A minibinder against a Halobellus phosphotyrosine protein phosphatase I domain-containing protein

The starting design was a 92-residue minibinder that set three helices against its target, a phosphotyrosine protein phosphatase I domain-containing protein from Halobellus. All structures and outcomes here are computed predictions, plausible but unchecked by experiment.

Target sequence: MCVPTLSEFLTRVRSKSLTDLIRLAPQHAWTVLNRRAIAAYYWNDLHVTPFARTRRRHDAVQQLRSSQEVLFLCHGNICRSPFAERYARKELSSRGINTLNVSSAGFVDMNNPRSPRNAQSAAEAFDIDLTDHRSVKATDAIIEAADLIFLMDYRNYHNFTTHFPQAIDRMFLLRIFEPGSTMQLPDPNGNSSSVFDTVYADIAACIRSLIDEYESVISKDLT

Starting design: MENFNEEELKEILKLFKEVEELYHKATIKQMNEFFKKHGELSEEEKAKYTKRGLADAKEFMKELKEILNELDGEDAIELLQILIAYYKEILQ

The predicted pose of the binder on its target:
């Protein structure tokens, strides 16, 4: 049967303006089309497939049970993953949990390793200080040391499968804990303060849900 | 629905309703197979997973409606037919 896959259909339809995009901004058009193909693939796998989100969340929770080192990963380690790390560390401490350690890293080296001003300001609403944060590039050693790895968006997911294929079974999108109309926590860098506020509120909700699940599984083991 | 003539809109609404029904049934089937595989789950845990799975199904249908409104009628019909075939395969 020669029926196109859903991914092939979505890629074709979303690329109808390809010629116009290429003429105006070739490098940008290629980036946009690559993101559309990645989004279509993961939309099919993680959204179109019935019950898939719940199954993957269950797997993540089961792996939390035996985890000691959790890594948050995003593109540059300047906006999303450093906030996730520090918010998680604060929440763990406030609950008296010392059995789970958190860290963060990025896929690229940043010329300016500091969090942007909008990131620092948005973090203040959560009593998180990002002013001393400096970005760290993920290495094989950092990935190997992590028991469980949480990513922010579909592009992070795709980059992970390319660079660290040996660790695919222990990486998840963070939004699995608080899914909405998307499984992504979009990159706020270069956007308004309100975009940062929204993304950080969503990260915080995901982290609270993750730690709630961790407490639940640890409590069941002790009783 | 601005992209659709009257004939296209009638067909799209029919197919959309069929997708909604099949997706719901496929969700329940996948969920029941998951519960059979995970016999250790309590009734409380099953209820939590059921609530989340059904909520995810509603979000999918909402997003699908938004996507259909961005397509011309031929592409919207084709997408819905692909989804129907997929969910029927799951239900077999």
């Amino acid at each position: 049967m020669c029926v196109p896959t859903l991914s092939e259909f979505l890629t074709r339809v979303r690329s109808k303006s390809l010629t116009d995009l290429i003429r105006l901004a070739p490098q940008h058009a290629w980036t946009v089309l690559n993101r559309r193909a990645i989004a279509a693939y993961y939309w099919n796998d993680l959204h179109v497939t019935p019950f898939a989100r719940t199954r993957r969340r269950h797997d993540a929770v089961q792996q939390l049970r035996s985890s000691q080192e959790v890594l948050f990963l995003c593109h540059g380690n300047i906006c999303r993953s450093p906030f996730a790390e520090r918010y998680a560390r604060k929440e763990l401490s406030s609950r008296g949990i010392n059995t789970l350690n958190v860290s963060s890293a990025g896929f690229v080296d940043m010329n300016n390793p500091r969090s942007p001003r909008n990131a620092q300001s948005a973090a203040e609403a959560f009593d998180i200080d990002l002013t001393d944060h400096r970005s760290v590039k993920a290495t094989d050693a950092i990935i190997e040391a992590a028991d469980l790895i949480f990513l922010m968006d579909y592009r992070n997911y795709h980059n992970f499968t390319t660079h660290f294929p040996q660790a695919i079974d222990r990486m998840f999108l963070l939004r699995i804990f608080e899914p909405g109309s998307t499984m992504q926590l979009p990159d706020p860098n270069g956007n308004s303060s309100s975009v940062f506020d929204t993304v950080y509120a969503d990260i915080a909700a995901c982290i609270r849900s993750l730690i709630d699940e961790y407490e639940s599984v640890i409590s069941k083991d002790l009783t | 629905m601005e992209n659709f003539n009257e004939e296209e809109l009638k067909e799209i609404l029919k197919l959309f309703k069929e997708v909604e029904e099949l997706y719901h049934k496929a969700t329940i089937k996948q969920m029941n197979e998951f519960f059979k595989k995970h016999g250790e789950l309590s009734e409380e845990e099953k209820a939590k997973y059921t609530k989340r799975g059904l909520a995810d199904a509603k979000e999918f249908m909402k997003e699908l409606k938004e996507i259909l409104n961005e397509l011309d009628g031929e592409d919207a019909i084709e997408l819905l037919q692909i989804l129907i075939a997929y969910y029927k395969e799951i239900l077999q």

The binder's first helix lay against the target loop carrying P50 and F51. Its second helix ran past target W43, H47, V48 and the basic stretch from R53 to H58, with salt bridges to E213 and K220 at one end. Its third helix covered target L6, F9 and V13 and placed acidic side chains beside R12 and K16.

The first variant combined the swaps F60Y and L83Y and was expected to bind about as well as the start. Binder Y60 lay against target W43, H47 and V48, just as the phenylalanine had. Binder L83 had only grazed target V48, whereas the larger tyrosine rested on both V48 and L6. The pose shifted, however, and binder D72 and D75 lost their salt bridges to target K16 and R12, so gains and losses may have cancelled. The start remained the incumbent, the best design so far and the basis for the next variant.

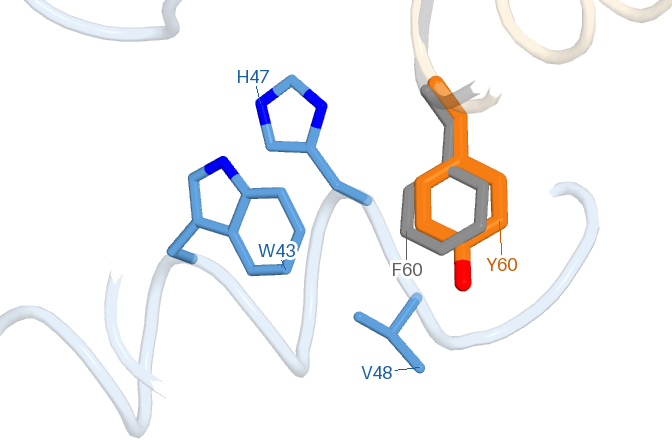
F60Y beside target W43, H47 and V48, with the old binder laid onto the new pose, the old side chain gray, the new one orange and target residues blue. In every panel, a dashed line is a polar contact in that particular model; the text goes by what most predictions agree on, which may be fewer bonds.

A85N left the expected binding essentially unchanged. The alanine, on the binder's third helix, had no steady partner, and the asparagine merely brushed target V3. The position seemed too peripheral for a small polar group to matter, and the incumbent stayed.

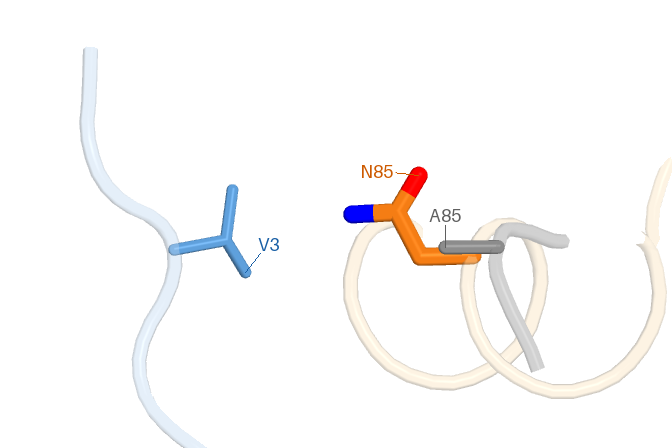
A85N shown with target V3.

With H38Y, in the loop after the first helix, the design was expected to be a weaker binder. Histidine and tyrosine both made only glancing contact with target H58, so the contacts did not explain the loss. The swap was dropped.

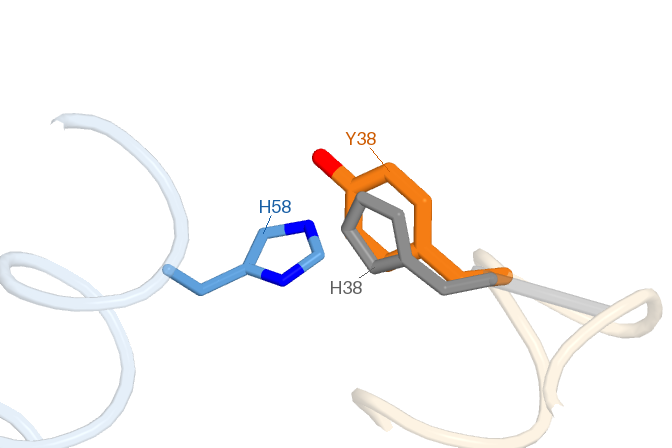
H38Y shown with target H58.

E59Q, on the second helix, was expected to make a stronger binder. The glutamate had rested against target G180, and the glutamine extended that loop contact to S181. An amide keeps the reach of glutamate without its charge, which may make it easier to settle against a loop's backbone. Elsewhere, binder I82 picked up target T5 while binder D75 let go of target V13. This variant became the incumbent.

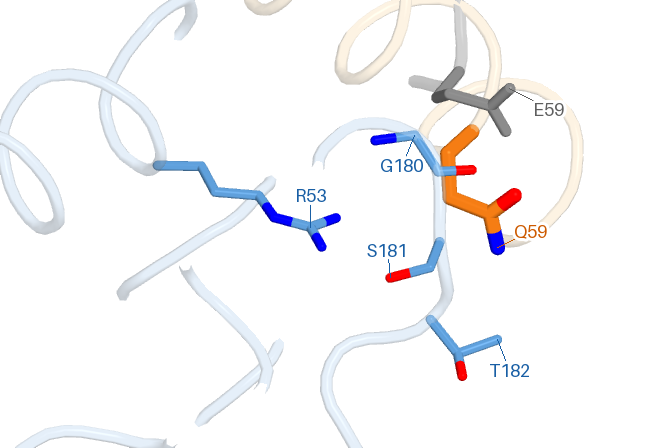
E59Q among target R53, G180, S181 and T182.

The variant pairing F34Y with D56S was expected to be a far weaker binder. In the incumbent, binder F34 nestled among target F51, R55 and H58, while binder D56 formed a salt bridge with target R53 and a hydrogen bond to the backbone of G180. The variant could not be placed reliably, so its contacts were unknown. Burying a new hydroxyl or removing the partner of an arginine could each have been costly, but the effects could not be separated. Neither swap was kept.

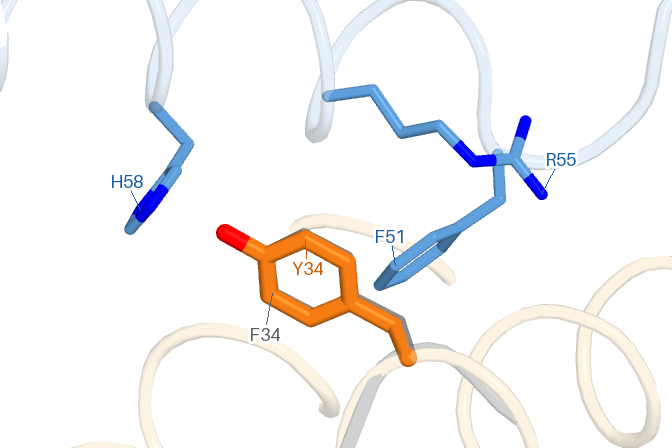
F34Y with target F51, R55 and H58, the variant laid onto the earlier design's pose.

A weaker binder was also expected from A26E together with F60L. Binder position 26 stayed against target P50, though now with a charge beside that nonpolar ring. Binder F60 had spanned target W43, H47 and V48, but leucine reached only H47. Binder Y23 and M61 came into contact with target W43, while binder E63 lost its hydrogen bond to it. Losing the broad aromatic face was a plausible cause, although the glutamate may have contributed, and both swaps were discarded.

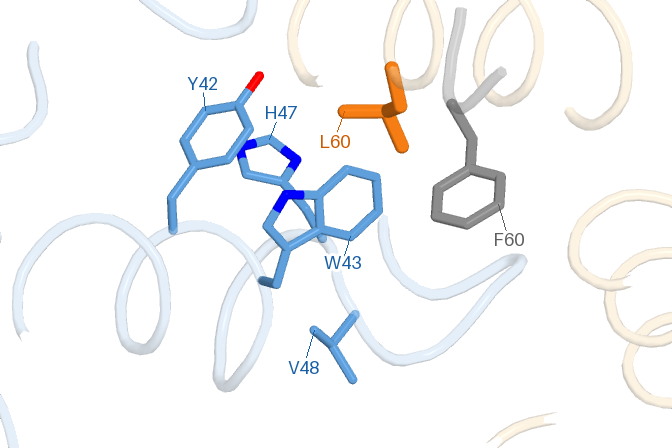
F60L beside target Y42, W43, H47 and V48.

I82A was expected to give neither a stronger nor a weaker binder. The isoleucine on the third helix had covered target V3 through L6 as well as F9, whereas alanine only skimmed V3 through L6. Binder L83 gained contact with target L6, perhaps making up for the missing bulk. The incumbent kept its isoleucine.

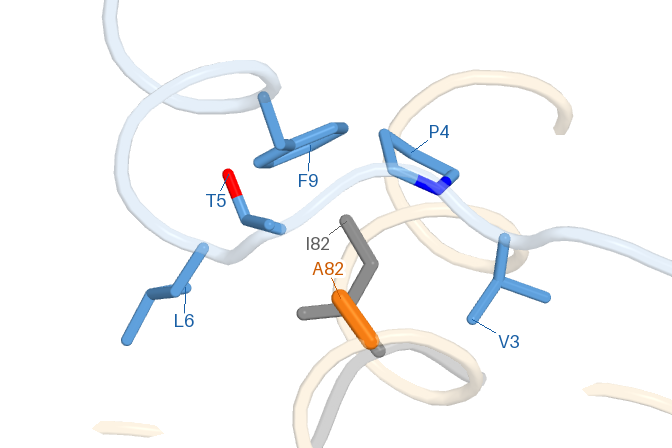
I82A facing target V3, P4, T5, L6 and F9.

After E45D, near the beginning of the second helix, predicted binding was about the same. The shorter acid still formed a salt bridge with target K220, suggesting that side-chain length mattered little here. Some contacts elsewhere lapsed without evident cost, including the bridge from binder K48 to target E213. The swap was not carried forward.

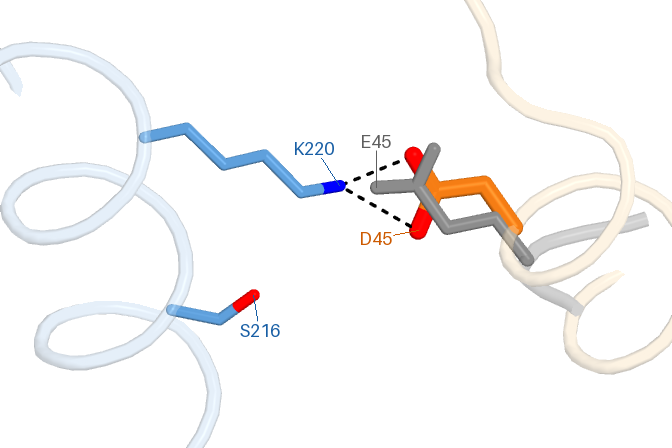
E45D near target S216 and K220.

A26V and I82H together were expected to produce a weaker binder. Valine kept the alanine's contact with target P50, but histidine found no steady partner in place of the patch that isoleucine had covered. Binder F60, E63 and I67 also lost their hold on target W43. Since alanine had been tolerated at position 82, a polar ring fitting poorly seemed likelier than simple loss of packing, though the valine could also have been responsible. The incumbent stood.

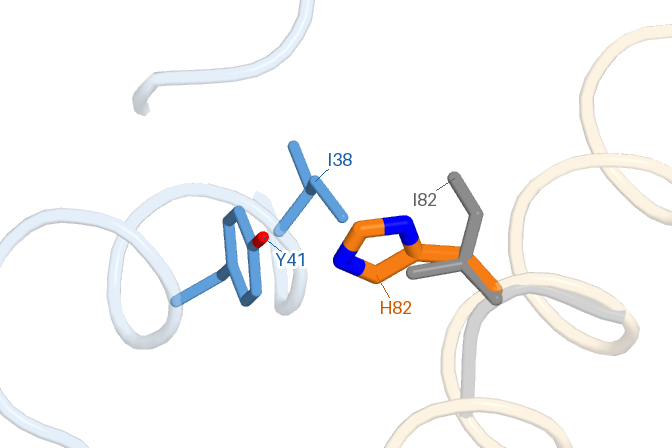
I82H with target I38 and Y41, the old binder laid onto the new pose.

The variant carrying A85N and Y87L, both on the third helix, was expected to be a stronger binder. Binder N85 made no lasting contact with the target. Binder Y87 had leaned on target P50 and hydrogen-bonded to the backbone of V48, while leucine scarcely reached P50. Binder Y23 now packed against target V48 and took over the bond to its backbone, so removing one tyrosine may have let another sit better. The earlier neutral result for A85N pointed toward Y87L, although that swap was never tried alone. Despite some lost contacts, including the salt bridge from binder D72 to target K16, both swaps entered the incumbent alongside E59Q.

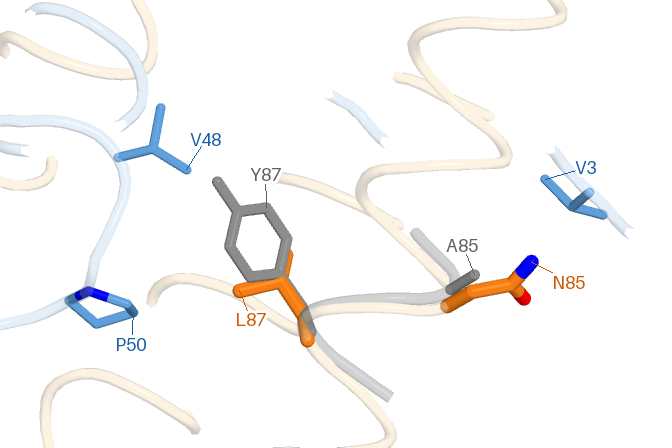
Y87L and A85N with target V3, V48 and P50.

With E78M, a much weaker binder was expected. The glutamate on the third helix had lain against target F9 while pairing with R12. Methionine kept the F9 contact and added target P4, but could not form the salt bridge. Extra nonpolar contact was apparently a poor exchange for an acid beside this basic helix, and the swap was rejected.

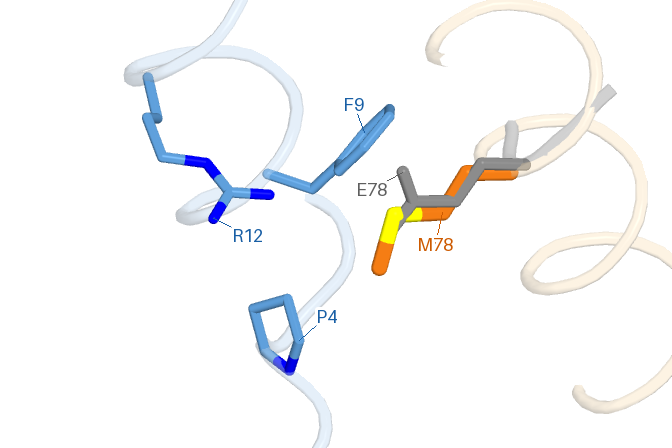
E78M beside target P4, F9 and R12.

Y49F, on the second helix, was expected to yield a weaker binder. Phenylalanine sat against target T54 and H58 as tyrosine had, but lacked the hydroxyl that hydrogen-bonded to H58. With the ring contacts preserved, that bond was the likely difference. The tyrosine stayed.

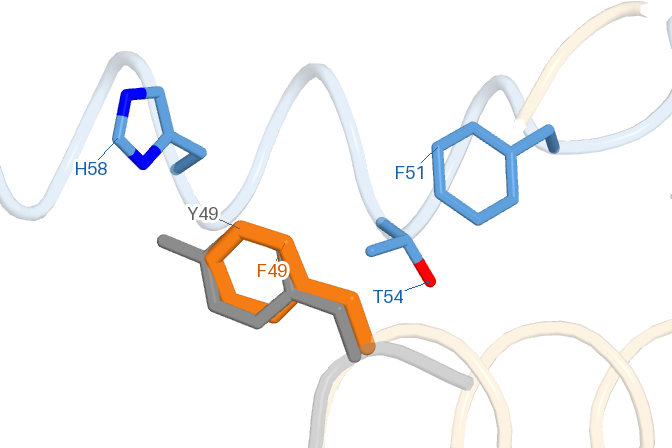
Y49F beside target F51, T54 and H58.

Combining Y49F with D72W gave what was expected to be a far weaker binder than the incumbent. This time binder F49 touched only target T54, losing H58 altogether. Binder position 72, in a loop, had no stable contact as either aspartate or tryptophan, so the contacts there did not account for the larger drop. Trading an acid for a bulky ring with nothing on the target to cover may have added to the cost. Neither swap was retained.

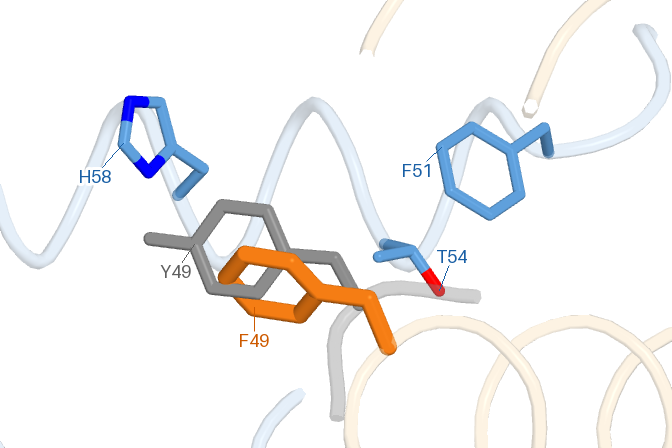
Y49F in the paired variant, with target F51, T54 and H58.

The Q59R variant was expected to be a weaker binder. Glutamine had fitted against target G180 and S181, whereas arginine moved to P179 and brought its positive charge close to target R53. Binder D56 also lost its hydrogen bond to the backbone of target G180. Repulsion and a poorer fit to the loop were plausible causes. Neutral glutamine, having fared better than either charged residue, remained in place.

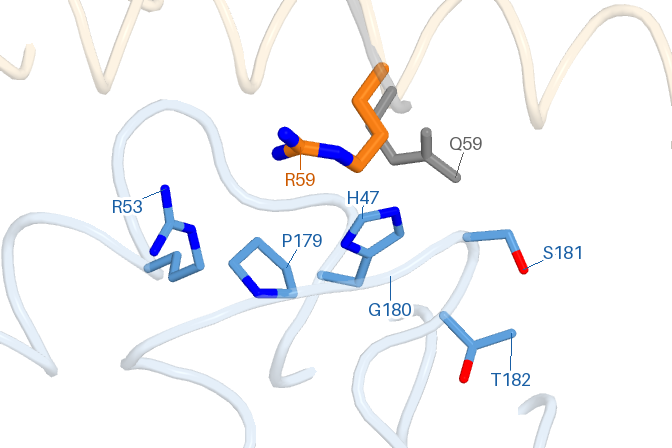
Q59R among target H47, R53 and P179 through T182.

R52Y, on the second helix, was expected to give a stronger binder. The arginine had formed a salt bridge with target E213 but also lay close to the like charge of target R57. Tyrosine kept the packing against target R57 and P179 and offered R57 a hydrogen bond. Binder K48 regained its bridge to target E213, and binder F60 its contact with target H47. The gain probably came from relieving repulsion while E213 still had a partner. This variant became the incumbent.

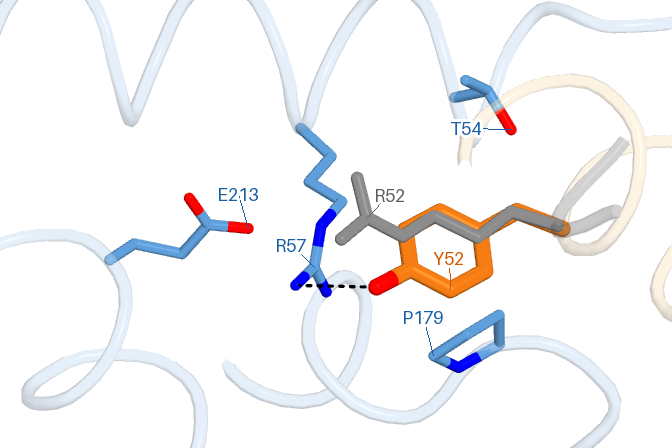
R52Y among target T54, R57, P179 and E213.

The best design overall carried R52Y, E59Q, A85N and Y87L. Its interface was modelled with confidence, and it was expected to be a far stronger binder than the start.

Final design: MENFNEEELKEILKLFKEVEELYHKATIKQMNEFFKKHGELSEEEKAKYTKYGLADAKQFMKELKEILNELDGEDAIELLQILINYLKEILQ

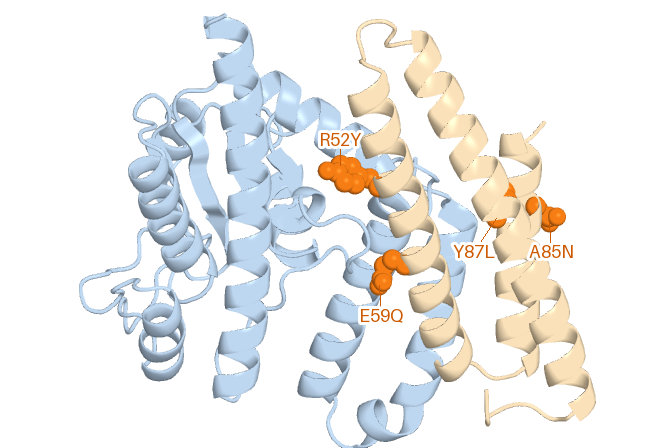
The whole final complex, with the target pale blue, the binder pale orange and the side chains that differ from the start as orange spheres.

Taken together, the predictions favored a binder that covered the target from W43 to H58 with aromatic side chains. Binder Y23, F34, Y49, Y52, F60 and Y86 carried that surface, with the hydroxyl of Y49 apparently important for engaging target H58. Around it, they favored acids at binder positions 56 and 78, near target R53 and R12, although D56 was never changed alone and the E78 salt bridge was absent from the final model. A neutral amide suited binder position 59, and leucine at 87 appeared to leave room for Y23. Binder position 45 accepted either acid, and 82 tolerated alanine.

The predictions disfavored positive charge beside target R53 or R57, methionine in place of binder E78, phenylalanine at 49 and tyrosine at 38. On the weaker evidence of paired swaps, they also argued against altering binder F34, enlarging A26, giving up the aromatic ring at 60, or placing tryptophan at 72 or histidine at 82.